# Substitutions in a nanobody against an acyl carrier protein

The target was an acyl carrier protein from Actinomycetes: MSSTEEIIAEVRQVVAQHAHLARDAGSLAESDSLYAAGMTSHASVNVMLGVEDAFDLEFPEQMLTKETFESLESIAAAVRTLEEQQ

The starting binder was this nanobody, numbered sequentially along its chain: DVQLVESGGGLVQPGGSLRLSCAASGDIVSNYIMGWYRQAPGKQRELVATILIYGAIKYADSVKGRFTISRDNAKNTVYLQMNSLRPEDTAVYYCNAKRRPLGGVRLDYWGQGTLVTVSS

Predicted structure:
Amino acid sequence: MSSTEEIIAEVRQVVAQHAHLARDAGSLAESDSLYAAGMTSHASVNVMLGVEDAFDLEFPEQMLTKETFESLESIAAAVRTLEEQQ
Amino acid sequence: DVQLVESGGGLVQPGGSLRLSCAASGDIVSNYIMGWYRQAPGKQRELVATILIYGAIKYADSVKGRFTISRDNAKNTVYLQMNSLRPEDTAVYYCNAKRRPLGGVRLDYWGQGTLVTVSS
Repeated sequence: MSSTEEIIAEVRQVVAQHAHLARDAGSLAESDSLYAAGMTSHASVNVMLGVEDAFDLEFPEQMLTKETFESLESIAAAVRTLEEQQ
Repeated sequence: DVQLVESGGGLVQPGGSLRLSCAASGDIVSNYIMGWYRQAPGKQRELVATILIYGAIKYADSVKGRFTISRDNAKNTVYLQMNSLRPEDTAVYYCNAKRRPLGGVRLDYWGQGTLVTVSS
């Protein structure tokens, strides 16, 4: 099981690739809103798919919420939950 | 098509070390989830270690602190350094490469395996 720090680092790279933020993903605090940083709803779908790719997982439908994809921290928490159920 | 070739297995005494290599055909090690799995006789294949696409690493609890996974993108090769080997580490070790491109079909490739025997 990856540490929370390693999960967040991986998620940050997915966000850097797919979220199309107006600022550098490296400058984001873990709790910063990705939507406030410029991620559109369209880009959030690509972030979701990118996380599924990077972690070899599938998000269940009940996790596909704005809250889940609000921040690096919320995405990482969802990933950690899914890894524990594997 | 991706081919994975493991090497470095052999017979080693308890407490010894081995380094496994997985050479990949094609330029895939930097772009795939790379992993090592093992299968002991009569048991199911189990995860040993993985490197995720952007470099996060996972280990099975049974090997944490003793095994180190690494990759060399220039050589398109993944390694497993196995230290402090125990008889229960005896197994065939398999290299694995996984990817699920956005909107695409899951890709899942396996090598043929290399035998590691830990015995006095």

Every structure and outcome described here came from computed predictions of the interface, and none was measured.

## 1. Leu52Thr/Ala56Ile

Both substitutions fell in the binder's CDR2 loop. Leu52 had rested against target Glu10 and Phe55, while Ala56 had touched target Glu6 and Glu10, hydrogen-bonding to the latter through its backbone.

The mutant was predicted to diminish binding sharply, so the starting sequence remained the working design. No reliable bound arrangement emerged. Threonine is shorter and more polar than leucine and may have covered the target's phenylalanine poorly, although the two substitutions could not be judged separately.

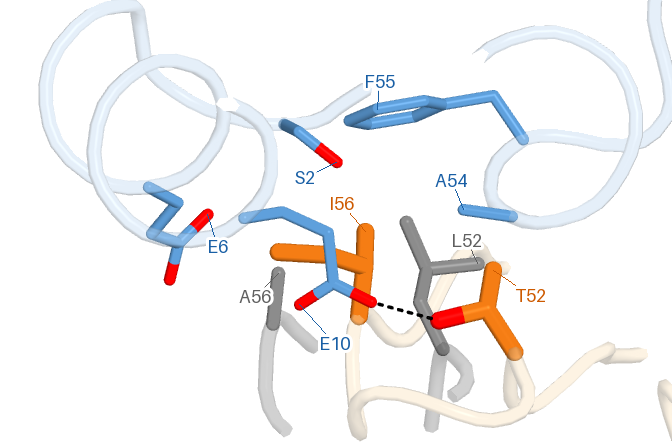
Leu52Thr/Ala56Ile, with old side chains in gray, new ones in orange, and target residues including Glu6, Glu10 and Phe55 in blue. Each close-up shows one of several predicted models, with close polar atoms joined by dashes; the text counts only contacts that most of the models share.

## 2. Leu52Thr/Tyr54Phe

Threonine again replaced the leucine beside target Glu10 and Phe55, and CDR2's Tyr54 lost its hydroxyl. That tyrosine had lain along a target helix at Glu10, Gln13, Val14 and Gln17, also touching target Ala54, with its backbone bonded to Glu10.

Predicted binding diminished greatly, and the nanobody could not be placed with confidence. The substitution shared with the first mutant made Leu52Thr a suspect, but the hydroxyl might also have mattered among the polar glutamines.

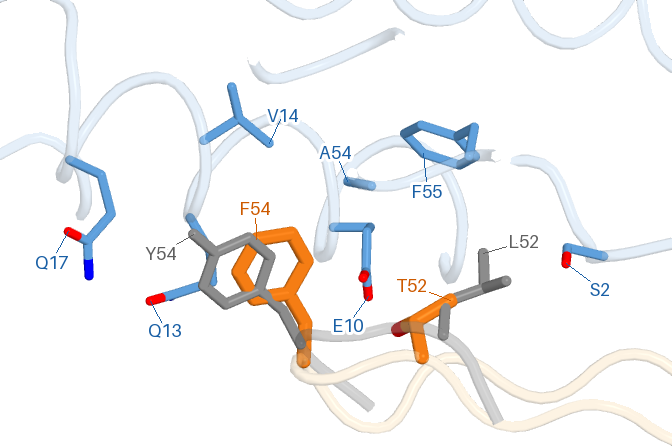
Leu52Thr/Tyr54Phe laid onto the earlier design's pose, near target Glu10, Gln13, Gln17 and Phe55.

## 3. Leu52Phe/Tyr54Arg

Here the binder's Leu52, next to target Glu10 and Phe55, became aromatic. Its Tyr54, which lined the target helix from Glu10 to Gln17, became a flexible, positively charged arginine.

This pair was predicted to diminish binding severely and gave no dependable complex. A rigid ring may have fitted badly in the leucine's space, or arginine may have been a poor replacement for tyrosine's broad packing surface, despite the acidic residue nearby.

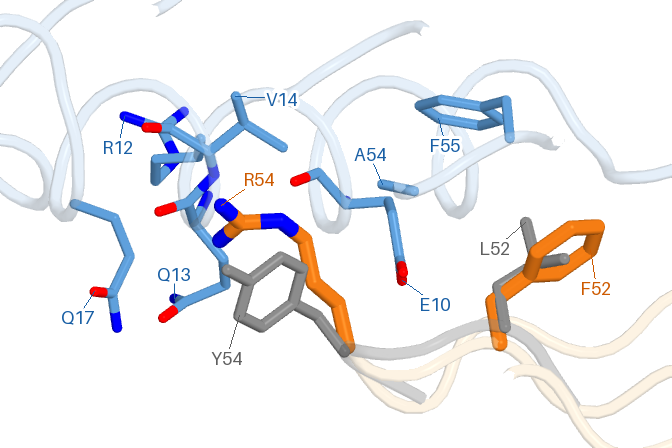
Leu52Phe/Tyr54Arg superimposed on the earlier design's pose, with target Glu10, Gln13, Val14 and Phe55.

## 4. Ile53Lys/Ala56Ile

In CDR2, Ile53 had set a hydrophobic side chain against target Asp53 and Ala54, and the small Ala56 had met target Glu6 and Glu10. Both had backbone hydrogen bonds to Glu10.

Together the substitutions were predicted to boost binding, and the mutant became the working design. Lys53 kept its backbone bond and formed a salt bridge with target Asp53, while Ile56 reached target Phe55. Elsewhere, binder Arg100 gained packing and a salt bridge to target Asp56, although some contacts disappeared, including that of binder Leu52 with Glu10. Better charge pairing and fuller hydrophobic packing were both plausible causes, and neither was tested alone.

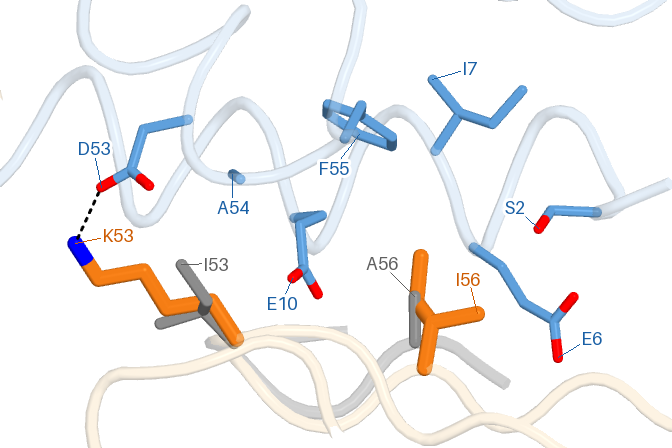
Ile53Lys/Ala56Ile beside target Glu6, Glu10, Asp53 and Phe55.

## 5. Ile33Phe/Leu52Thr

This mutant enlarged Ile33 in CDR1, which had contacted target Phe55 and Asp56 where a helix gives way to a loop. It also shortened binder Leu52, another neighbor of Phe55.

Modelled binding was much diminished relative to the working design, with no trustworthy pose to inspect. Both substitutions altered the surface meeting the same target ring, so crowding, lost packing or both could have been responsible.

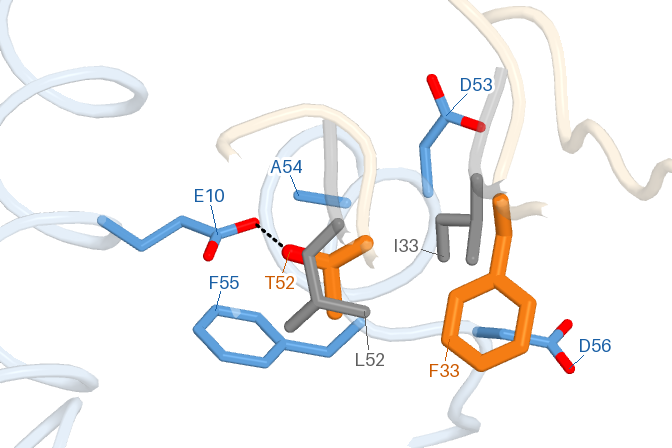
Ile33Phe/Leu52Thr near target Glu10, Phe55 and Asp56.

## 6. Leu52Thr/Leu102Ser

Two binder leucines gave way to small polar residues. Leu52 had leaned on target Phe55, and Leu102, in CDR3, on target His18 and Leu49.

The combination was predicted to diminish binding markedly and was set aside. Its contacts were too uncertain to interpret. Either substitution removed hydrophobic surface, but the recurrence of Leu52Thr among poor mutants pointed toward position 52.

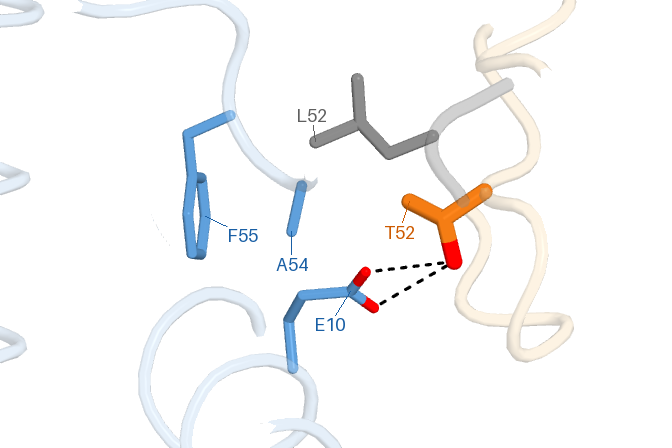
Leu52Thr with target Glu10, Ala54 and Phe55.

## 7. Ile33Phe

The binder's Ile33, which had sat against target Phe55 and Asp56, was changed to phenylalanine with no accompanying substitution.

That was enough to diminish predicted binding drastically, leaving no credible docked structure. Because both side chains are hydrophobic, the likely problem was shape: a larger, flat ring may not have fitted where the branched isoleucine did.

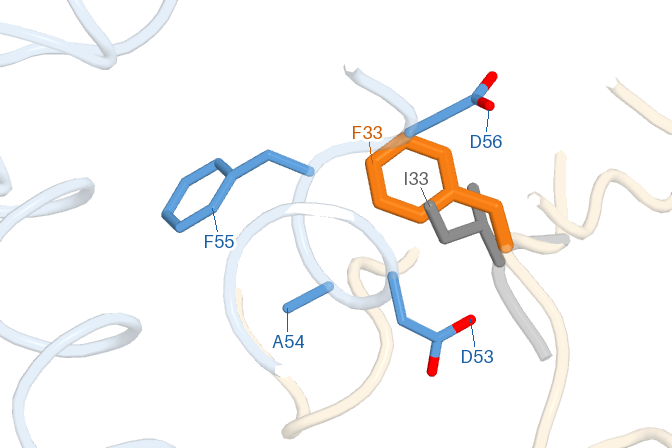
Ile33Phe beside target Asp53, Ala54, Phe55 and Asp56.

## 8. Tyr54Phe/Arg100Asn

Binder Tyr54 had covered target Glu10, Gln13, Val14 and Ala54. Arg100 in CDR3 had stretched across target Glu52, Asp53 and Asp56, forming a salt bridge with Asp56 and hydrogen bonds to Asp53 and the backbone of target Leu57.

Replacing both was predicted to diminish binding heavily, and the complex could not be modelled reliably. Short, neutral asparagine could not supply arginine's reach or charge, which offered a likely explanation, though a cost from the missing tyrosine hydroxyl remained possible.

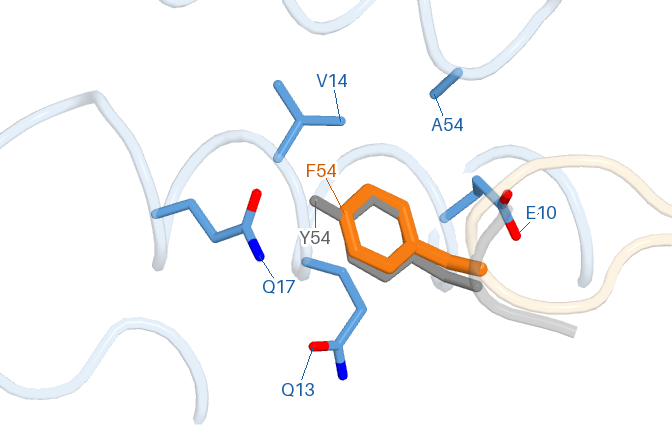
Tyr54Phe among target Glu10, Gln13, Val14 and Gln17.

## 9. Ile33Asn/Arg99Tyr

A polar amide took the place of binder Ile33, the neighbor of target Phe55 and Asp56. In CDR3, tyrosine replaced Arg99, which had formed a salt bridge with target Asp53.

Computed binding diminished steeply, and the binder's placement became uncertain. The mutant gave up both a hydrophobic side chain beside an aromatic ring and a positive charge beside a carboxylate, and either loss might have accounted for the result.

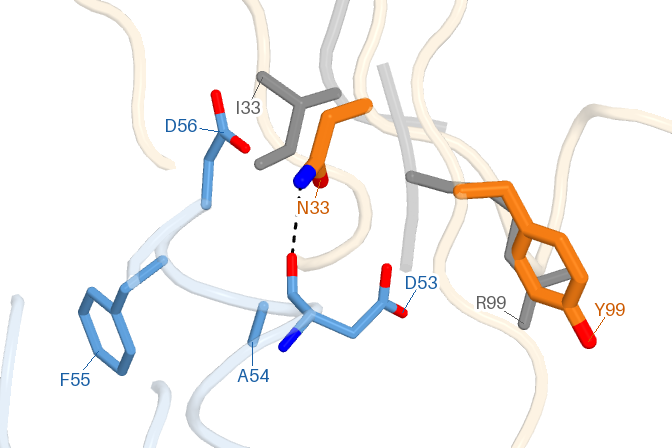
Ile33Asn/Arg99Tyr near target Asp53, Phe55 and Asp56.

## 10. Gly55Ser/Leu102Ser

Serine was introduced at two binder positions. Gly55 in CDR2 had only grazed target Glu10, whereas Leu102 in CDR3 had rested on target His18 and Leu49.

This mutant was predicted to boost binding and was carried forward as the working design. Ser55 hydrogen-bonded to Glu10 through both backbone and side chain, Ser102 kept only a faint contact with Leu49, and binder Arg100 gained packing against target Leu57. The added bonding to Glu10 was a plausible source of the gain, though it was not isolated. The leucine at binder position 102 appeared dispensable in this setting.

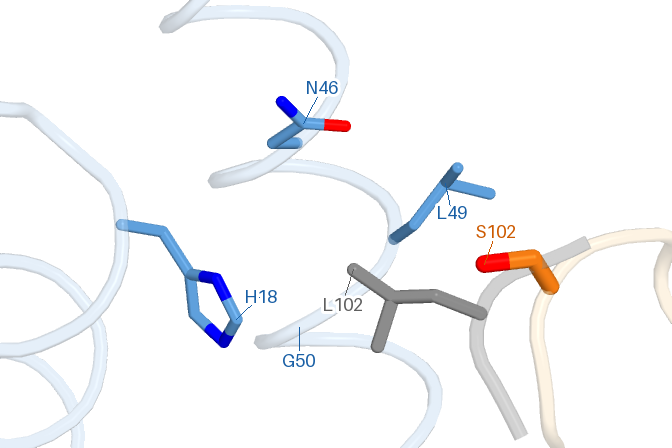
Leu102Ser with target His18, Asn46, Leu49 and Gly50.

## 11. Leu52Ile/Ile56Val

Binder Leu52, in contact with target Phe55, was exchanged for its isomer. Binder Ile56, which by now touched target Ser2, Glu6, Glu10 and Phe55 and had a backbone bond to Glu10, was shortened by one carbon.

Conservative as they looked, these substitutions were predicted to diminish binding greatly, and no convincing pose was found. Moving one branch point and trimming a nearby side chain may have loosened the fit around Phe55, but the share of each was unknown.

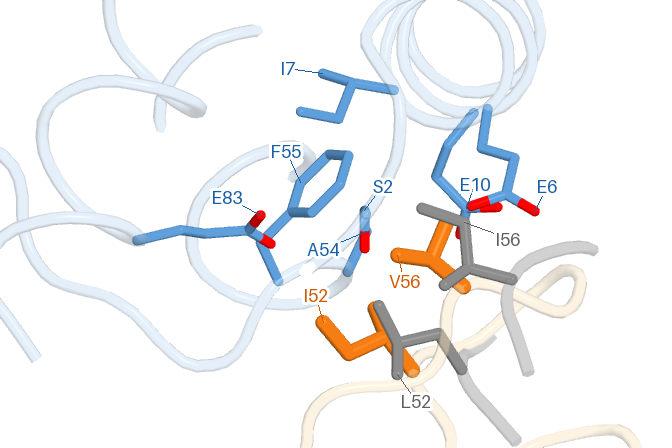
Leu52Ile/Ile56Val beside target Ser2, Glu6, Glu10 and Phe55.

## 12. Leu52Ile/Tyr54Leu

Isoleucine again replaced the leucine facing target Phe55, this time with leucine at binder position 54. The tyrosine there had contacted target Glu10, Gln13 and Ala54, with hydrogen bonds to Glu10 and target Gln17.

Predicted binding was strongly diminished, and new contacts could not be assigned. Leucine lacked tyrosine's ring and hydroxyl, which may have weakened the hold on the helix. Leu52Ile, common to this mutant and the previous one, could equally have been the cause.

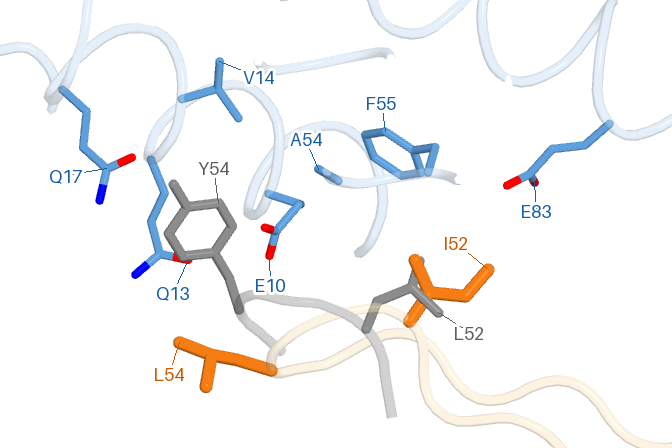
Leu52Ile/Tyr54Leu near target Glu10, Gln13, Gln17 and Phe55.

## 13. Leu52Thr

The binder's Leu52, still lying against target Phe55, was now changed to threonine by itself.

The single substitution was predicted to diminish binding sharply, with no reliable complex. This supported the inference that the position needed leucine's nonpolar reach and particular shape. It also meant that earlier mutants containing Leu52Thr said little about their other substitutions. Indeed, Ala56Ile and Leu102Ser had both entered the working design with different partners.

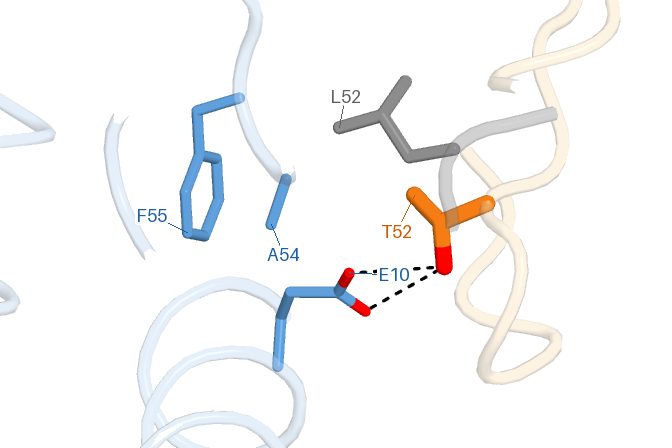
Leu52Thr alongside target Glu10, Ala54 and Phe55.

## 14. Arg99Lys

In CDR3, Arg99 had paired with the carboxylate of target Asp53. Lysine retained the positive charge but carried it on a compact amine instead of a broad guanidinium group.

The exchange boosted predicted binding, making this mutant the working design. Lys99 preserved the salt bridge and also packed against Asp53. The gain belonged to this substitution alone, perhaps because the slimmer side chain settled more closely against the target.

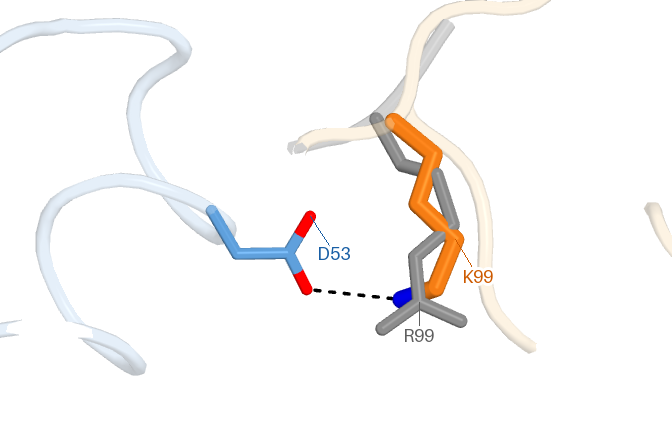
Arg99Lys next to target Asp53.

## 15. Ile33Val/Ser55Arg

Binder Ile33, against target Phe55 and Asp56, was trimmed to valine. Binder Ser55, whose backbone and hydroxyl had both bonded to target Glu10, became arginine.

The mutant was predicted to diminish binding and was not kept. Val33 lost contact with Phe55 and only brushed target Asp53, Ala54 and Asp56. Arg55 retained the backbone bond but made no salt bridge with Glu10. New packing of binder Ile56 on target Ile7, and of binder Lys98 on target Asp56, apparently did not make up for these losses.

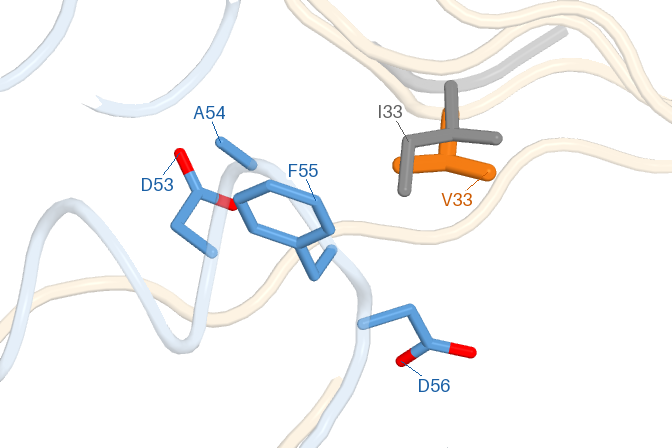
Ile33Val with target Asp53, Ala54, Phe55 and Asp56.

## 16. Ile33Phe/Leu52Thr

The substitutions of mutant 5 were applied to the updated working design. Binder Ile33 had still been touching target Phe55 and Asp56, and binder Leu52 the same phenylalanine.

Once more the pair was predicted to diminish binding severely, without a well-defined pose. Each substitution had been damaging alone, and the intervening gains seemed unable to offset a disturbed fit around Phe55.

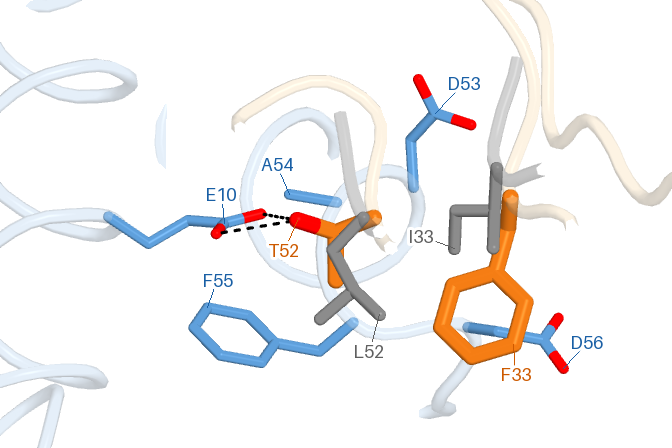
Ile33Phe/Leu52Thr beside target Glu10, Ala54, Phe55 and Asp56.

## 17. Ile33Phe/Ile57Lys

Phenylalanine replaced binder Ile33 at target Phe55 and Asp56, while lysine replaced Ile57, a CDR2 residue with no consistent target contact.

Modelled binding diminished by a wide margin, and the working design stood. No dependable structure was available, but Ile33Phe had produced a similar result alone and was the probable cause. The effect of Ile57Lys remained unknown.

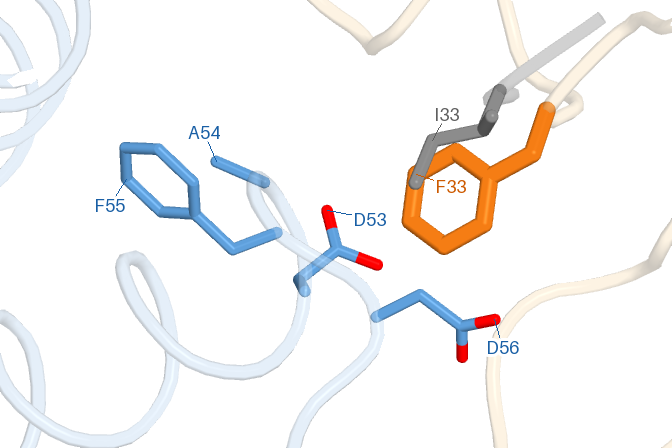
Ile33Phe near target Asp53, Phe55 and Asp56.

## The final design and what the predictions favored

The best design carried Ile53Lys/Gly55Ser/Ala56Ile/Arg99Lys/Leu102Ser, which together were predicted to boost binding greatly over the starting nanobody.

Its sequence was: DVQLVESGGGLVQPGGSLRLSCAASGDIVSNYIMGWYRQAPGKQRELVATILKYSIIKYADSVKGRFTISRDNAKNTVYLQMNSLRPEDTAVYYCNAKKRPSGGVRLDYWGQGTLVTVSS

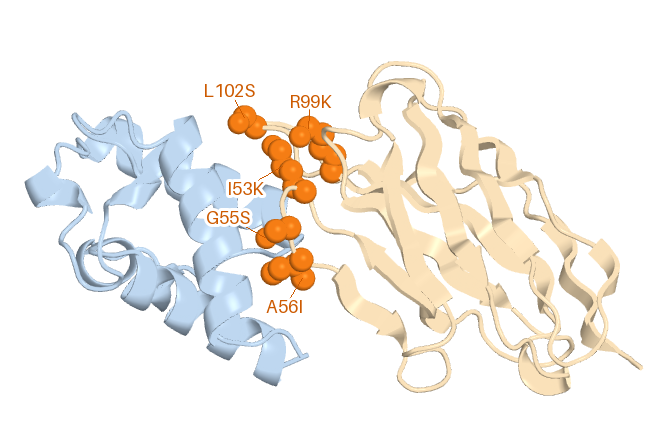
The whole final complex, with the target in pale blue, the binder in pale orange, and side chains that differ from the start as orange spheres.

Around target Phe55, the predictions favored closely fitted aliphatic side chains: binder Ile33, Leu52 and Ile56. At target Glu10, they favored backbone hydrogen bonds from binder residues 53 to 56, supplemented by the small hydroxyl side chain of Ser55. Binder Tyr54 covered the same helix and bonded to target Gln17, although it was never changed alone.

The target's acidic surface was best matched by positive charges. Binder Lys53 and Lys99 paired with target Asp53, binder Arg100 and Arg106 with target Asp56, and binder Lys58 with target Glu83. Lysine was preferred to arginine at position 99, and position 102 did not appear to need a large hydrophobic residue.

The clearest substitutions to avoid were Ile33Phe and Leu52Thr. Paired substitutions also cautioned, less directly, against other replacements at those positions, shortening Ile56, replacing Tyr54, putting arginine at position 55, or removing the charge at 99 or 100. Overall, the predictions favored a binder that kept a snug hydrophobic fit around target Phe55 and surrounded it with hydrogen-bond donors and positive charges placed to meet the target's carboxylates.